The target is an IPT/TIG domain-containing protein from Deinococcus.

Target sequence: MLLALGCALGLASCAPTITPTAPPAPVIDSGGADLRLDMQSGAQVISFKAGAQAALATTLTLTGNGLAVNDKSCTAQGQQIVCTLPTISATKTYVLPSRGVSKVTASYSRADGKTYTLTAP

Starting minibinder: GPYYGAAYFESRAEFLRPLRNAAPFLRDGSDETIRFIANVLARYYGADPDYAFERARRYYEENQ

In silico complex, binder last:
Amino acid sequence: MLLALGCALGLASCAPTITPTAPPAPVIDSGGADLRLDMQSGAQVISFKAGAQAALATTLTLTGNGLAVNDKSCTAQGQQIVCTLPTISATKTYVLPSRGVSKVTASYSRADGKTYTLTAP
Amino acid sequence: GPYYGAAYFESRAEFLRPLRNAAPFLRDGSDETIRFIANVLARYYGADPDYAFERARRYYEENQ
């Protein structure tokens, strides 16, 4: 149903037409974390960097072939390795040397109580 | 600048924990692998990469 707006304008159509006047600016989430998987000559390093907000309840799930880590936060779970990280303070990075990883997924929360996910590569 | 001196680097448990945890992967003694890990750490903590490599190598020599 159209309100009187279209009729007040005197257009041939009474249906409102909303045309964006400009594209929206990109949304930058400075509080969001970043996840990287770096590799060189078989060696791997996973890096999880918190944004402007601390990363809470962070878990990393490692998938691959011949998986290996030596970190107290990590436990083998079936064919995966799951790492439960301590709270990562804003702007700080948790570095995790590893082998055999083809994919790492991070699940974390922020002070807003929402859960966020990242995947690397 | 983005680099810090030796005192900052040596006081950061965040640098030493990944080196300790990488030790099983470094049994071949490869300076290339030690430098790779040290470069990643230096990038995130804003340290001199050459200093980070030498500090990491010393850590492994002292903790064999």

All structures and binding outcomes described here came from computation, and none was measured.

Under F25Y and R43L, the binder's predicted affinity moved sharply downward from that of the starting design, the initial reference. Phe25, on binder helix 1, had rested against target Ala68, Val69, Pro97, Ser98 and Arg99, while Arg43, on helix 2, had formed a salt bridge with target Asp38. The mutant could not be placed reliably. Crowding by the new hydroxyl and loss of the charge pair were both plausible causes.

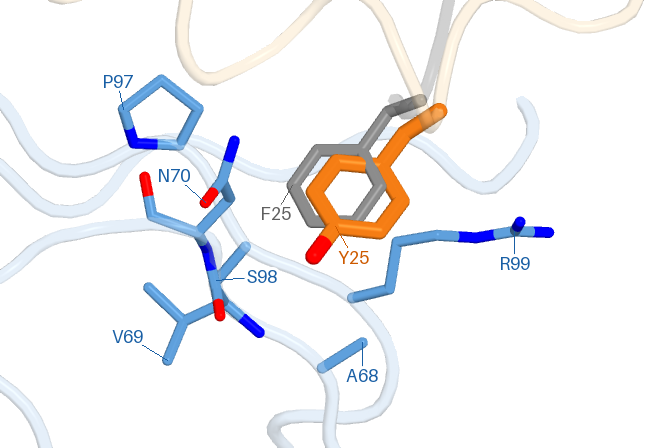
F25Y near target Ala68, Val69 and Pro97 to Arg99, with the old side chain gray, the new one orange and target residues blue. In every panel, a dashed line is a polar contact in that particular model; a bond that most other predictions lack is treated as absent in the text.

Judged against the reference, the F25Y and F36E mutant's modelled hold on the target was far looser. Phe36, on binder helix 2, had covered target strand residues Asp38 to Gln40 and Ala43 to Val45. Again no dependable complex emerged. Glutamate would replace a broad nonpolar face with a negative charge near target Asp38, though Tyr25 may also have contributed.

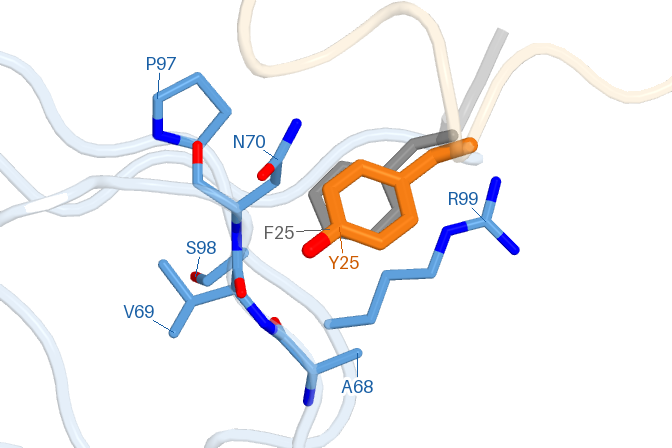
F25Y beside target Ala68 to Asn70 and Pro97 to Arg99.

The Y44A mutant's affinity was estimated to be much higher than that of the reference. Tyr44, on binder helix 2, had leaned on target Ser47, Lys49 and Thr93, and alanine kept only Thr93. Binder Glu32 lost its hydrogen bond to target Ser41, but binder Val40 and Arg43 now met target Asp38 and Arg36, respectively. Removing the ring probably let the helix settle more snugly against the strands. This mutant became the reference.

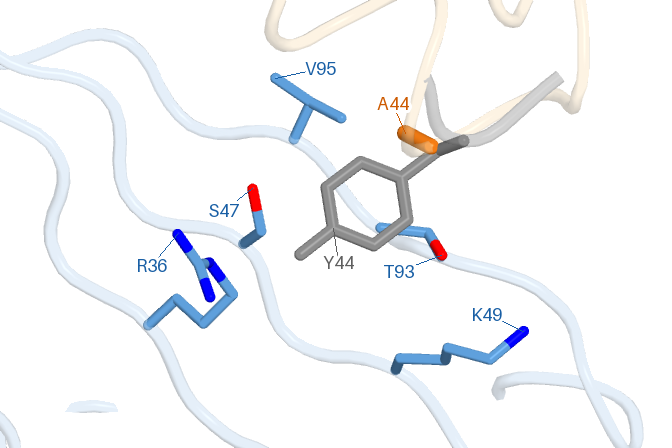
Y44A with target Arg36, Ser47, Lys49, Thr93 and Val95.

Introducing T33A left predicted binding essentially intact. Thr33, on binder helix 2, had only grazed target Ala43, and alanine made no lasting contact. That marginal touch apparently mattered little, and the swap was not kept.

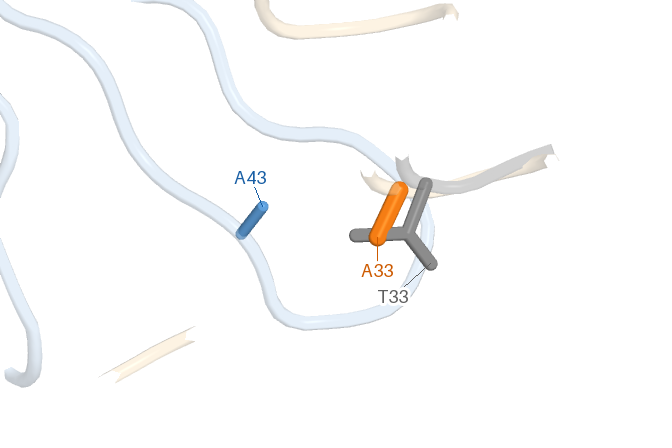
T33A next to target Ala43.

Under R17L and P18Y, computed affinity went down steeply. Arg17, on binder helix 1, had paired with target Asp71, lain against Tyr94 and hydrogen-bonded to the Val95 backbone, and leucine did none of this. Binder Tyr18 touched target Tyr94 and Val95, where proline had touched Val95 and Pro97. Binder Asn21 also lost its hydrogen bond to the target Asn70 backbone and its contact with Pro97. A disrupted polar network was a likely cause, though the swaps' shares were unclear.

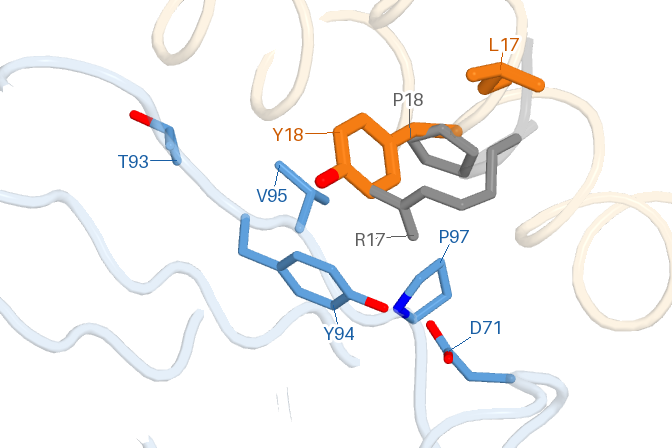
R17L and P18Y among target Asp71, Thr93 to Val95 and Pro97.

With Y4F and P18Y, the binder's expected affinity moved far downward. Binder position 4, in a loop, stayed clear of the target with either side chain. Tyr18 again traded target Pro97 for Tyr94, and this time also hydrogen-bonded to the Val95 backbone. The contacts did not readily explain the loss. Two poor results cast suspicion on a bulky ring at 18, but it was never tested alone.

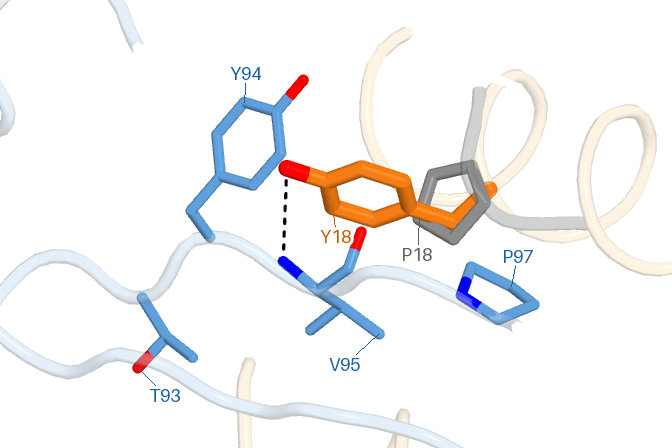
P18Y against target Thr93 to Val95 and Pro97.

Set against the reference, the A22G and F36Y mutant's predicted hold was much looser, and its position on the target was uncertain. Ala22, on binder helix 1, had touched target Pro97. Glycine would remove that methyl group and loosen the helix, while tyrosine would push a hydroxyl into the strand surface occupied by binder Phe36. This mutant could not distinguish the two effects.

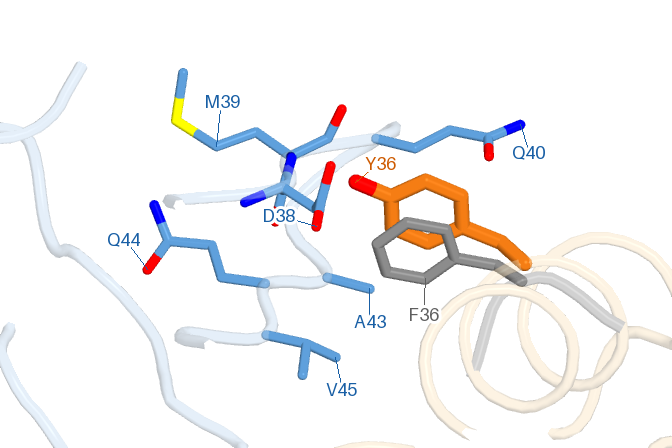
F36Y over target Asp38 to Gln40 and Ala43 to Val45.

The affinity of the F25L and F36Q mutant was estimated to be lower than the reference's. Binder Leu25 kept most of the phenylalanine's partners and made a backbone hydrogen bond to target Arg99. Binder Gln36, however, only skimmed target Gln40 to Ala43. Binder Ile37 gained a contact with target Ala43, while binder Ala44 left Thr93. Losing the broad coverage at 36 seemed the likelier cause.

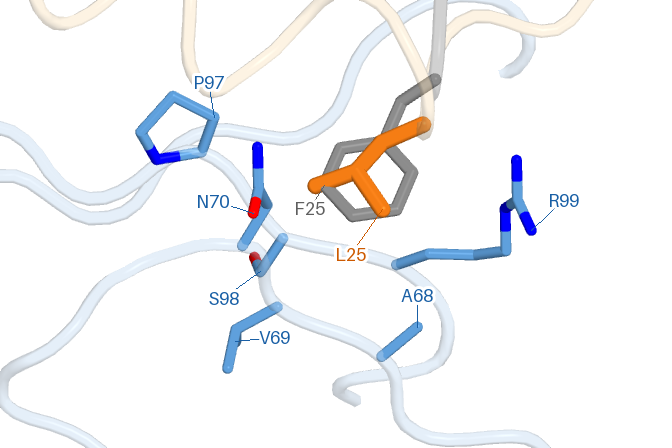
F25L beside target Ala68 to Asn70 and Pro97 to Arg99.

Introducing F25E and Y45F lowered modelled binding greatly. The binder adopted a different pose, in which neither new residue held on to the target. Previously Phe25 had occupied its patch around target Val69 and Pro97, and Tyr45, on helix 2, had touched target Val95. A carboxylate probably suited that largely nonpolar patch poorly, although the missing hydroxyl at 45 could also have mattered.

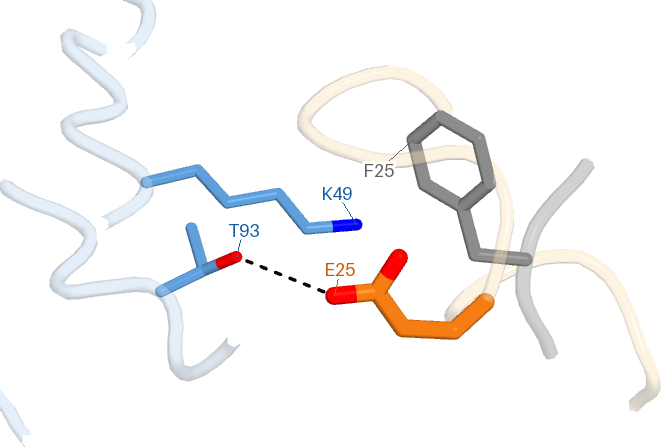
F25E with the old binder laid onto the new pose, showing target Lys49 and Thr93.

Under N21T and R43M, predicted affinity went down heavily. Asn21, on binder helix 1, had hydrogen-bonded to target Asp71 and the Asn70 backbone and touched Pro97, whereas the shorter threonine merely rested against Asn70. Binder Met43 only brushed target Arg36. It removed the like-charge pairing there, but also the salt bridge to Asp38. Both helices thus lost polar anchors, which probably explained the fall.

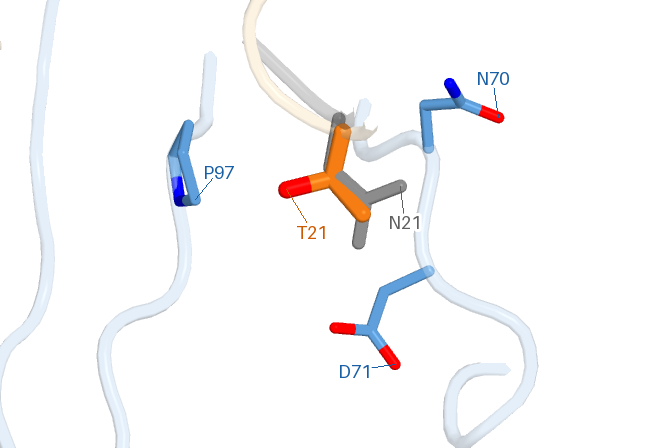
N21T near target Asn70, Asp71 and Pro97.

With A22G and F25L, the computed affinity hardly moved, and neither swap was kept. Binder Gly22 scarcely reached target Pro97, while Leu25 retained Val69, Pro97 and Ser98 and hydrogen-bonded to Arg99 through the backbone. Binder Asn21 lost target Pro97, and binder Pro24 lost Asn70. Tolerance of this pair suggested that the Phe36 swaps had driven the earlier losses involving A22G or F25L.

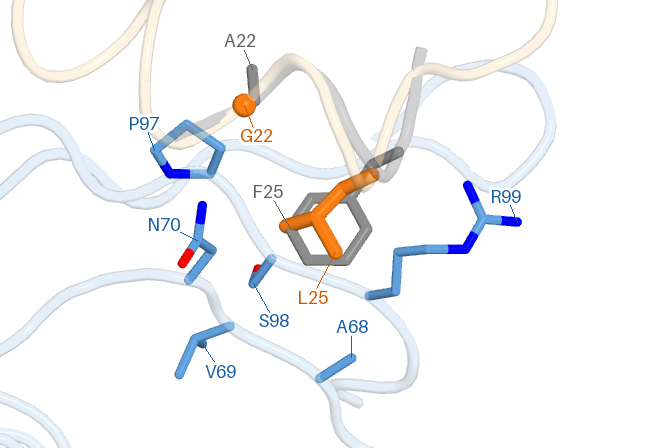
A22G and F25L facing target Ala68 to Asn70 and Pro97 to Arg99.

Judged against the reference, the E32V mutant's modelled hold was neither firmer nor looser. Both glutamate and valine at this position on binder helix 2 made only glancing contact with target Gln40. With the hydrogen bond to target Ser41 already gone, there was apparently little to lose. Glu32 stayed.

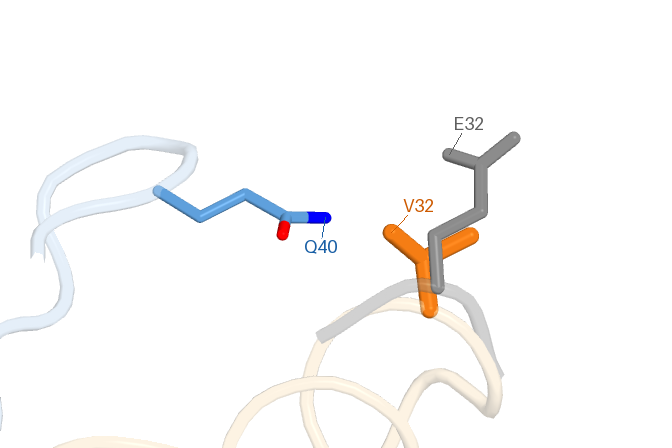
E32V next to target Gln40.

The F25M mutant's affinity was estimated to be close to that of the reference. Binder Met25 gave up target Ala68 and Val69 but kept Pro97, Ser98 and Arg99, with a backbone hydrogen bond to the last. The site therefore seemed to accept a sizeable hydrophobic side chain without requiring a ring. Phe25 was retained.

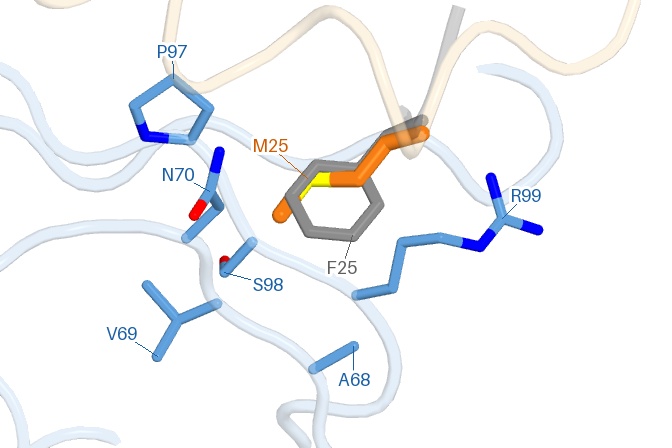
F25M beside target Ala68 to Asn70 and Pro97 to Arg99.

Introducing A22I lowered predicted binding severely. Like alanine, binder Ile22 touched only target Pro97. On the other helix, binder Phe36 lost target Gln44 and binder Glu32 gained a hydrogen bond to Gln40. These modest changes did not account for so large a drop. Since glycine had been tolerated alongside Leu25, the branched side chain may simply have been too big to fit without shifting the binder.

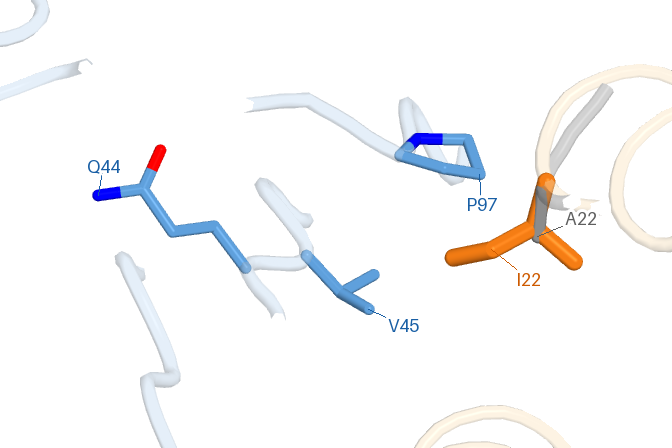
A22I with target Pro97, Gln44 and Val45.

Under F9E and P18N, expected affinity went up, and this mutant became the reference. Position 9, on binder helix 1, made no sustained target contact before or after. Binder Asn18 kept target Val95 but not Pro97, and binder Arg17 lost its hydrogen bond to the Val95 backbone, so the contacts did not explain the gain. Replacing a proline may have regularized the helix, or glutamate may have suited the binder's surface better, but neither swap was isolated.

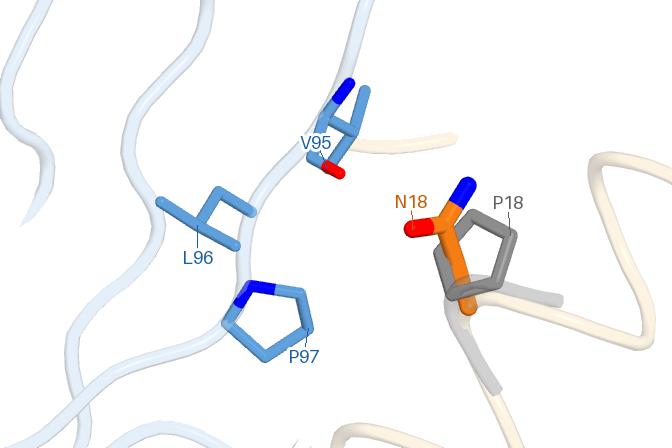
P18N alongside target Val95, Leu96 and Pro97.

With N18R and I37S, the binder's predicted affinity moved a long way downward, and no trustworthy pose was found. Binder Asn18 had sat against target Val95, while Ile37, on helix 2, had just reached target Val45. Arginine may have been too bulky at 18, as suspected for tyrosine, or serine may have weakened the binder's own hydrophobic packing.

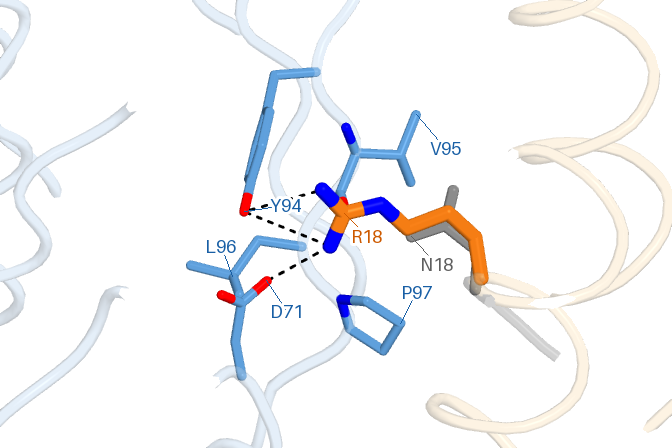
N18R near target Asp71 and Tyr94 to Pro97.

Compared with the reference, the N21Q mutant's computed hold was far looser. Binder Asn21 had hydrogen-bonded to the target Asn70 backbone and lain against Asn70 and Pro97. Glutamine, one methylene longer, engaged only Asp71, touching it and forming a hydrogen bond. In this setting the amide seemed to miss its site, and Asp71 was apparently a poor substitute.

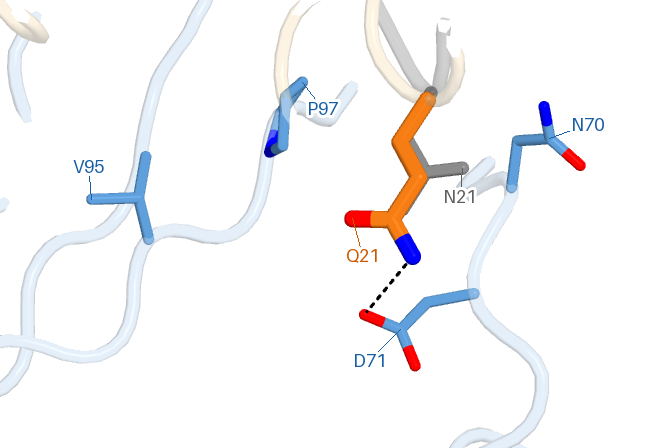
N21Q among target Asn70, Asp71, Val95 and Pro97.

The affinity of the N21Q and I37L mutant was estimated to be higher than the reference's, and both swaps were kept. Here binder Gln21 hydrogen-bonded to both target Asn70 and Asp71 while touching Pro97. Binder Asn18 gained a hydrogen bond to the target Val95 backbone, though binder Pro24 left Asn70. Leu37, like isoleucine, only grazed target Val45, yet it alone distinguished this mutant from N21Q. It probably acted indirectly, adjusting the helices so that glutamine fitted. I37L was never tried by itself.

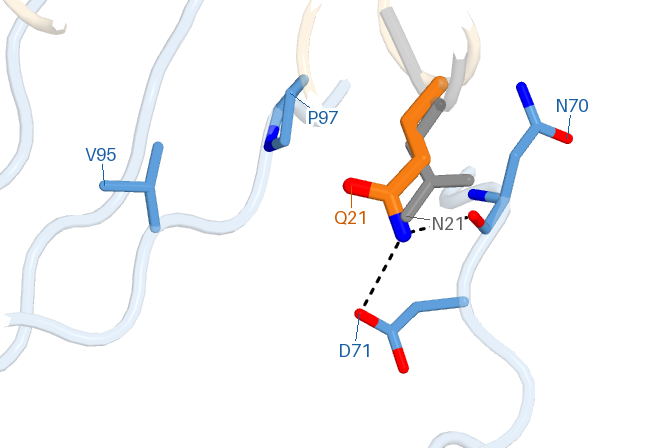
N21Q with target Asn70, Asp71, Val95 and Pro97.

That mutant was the best design overall, carrying F9E, P18N, N21Q, I37L and Y44A. It had a confidently modelled interface and was predicted to bind far better than the starting design.

Final sequence: GPYYGAAYEESRAEFLRNLRQAAPFLRDGSDETIRFLANVLARAYGADPDYAFERARRYYEENQ

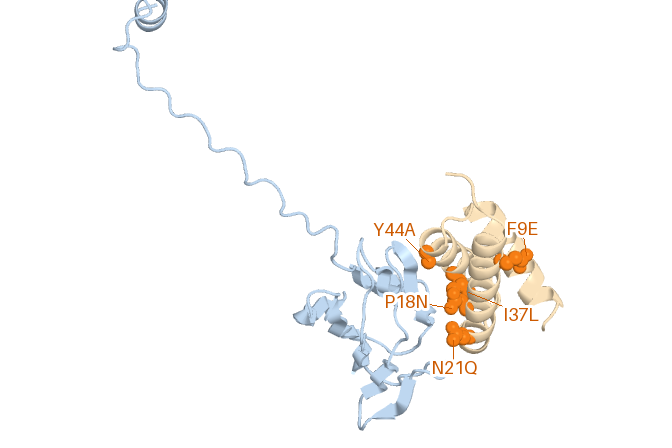
The final complex, with the target pale blue, the binder pale orange and side chains that differ from the start as orange spheres.

The predictions favored a binder with two hydrophobic anchors. One was Phe36, spread over the target strands from Asp38 to Val45, where every replacement, always paired with another swap, accompanied a loss. The other was position 25 against target Pro97, where phenylalanine, methionine and, alongside Gly22, leucine served about equally. Mutants with tyrosine or glutamate there fared badly. Binder Val40, Leu41 and Tyr45 added nonpolar contact with target Val45 and Val95.

Around these anchors, the models favored keeping binder Arg17 and Arg43 paired with target Asp71 and Asp38, and an amide at 21 reaching the target Asn70 backbone. That meant asparagine, or glutamine only together with Leu37. They also favored small side chains where the helices approached the target: alanine at 44 by Thr93, alanine at 22 by Pro97, and a compact residue such as asparagine at 18 by Val95. Binder positions 32 and 33 tolerated the swaps tried. The predictions argued against adding bulk at 18, 22 or 44, making the anchors polar, or giving up either salt bridge.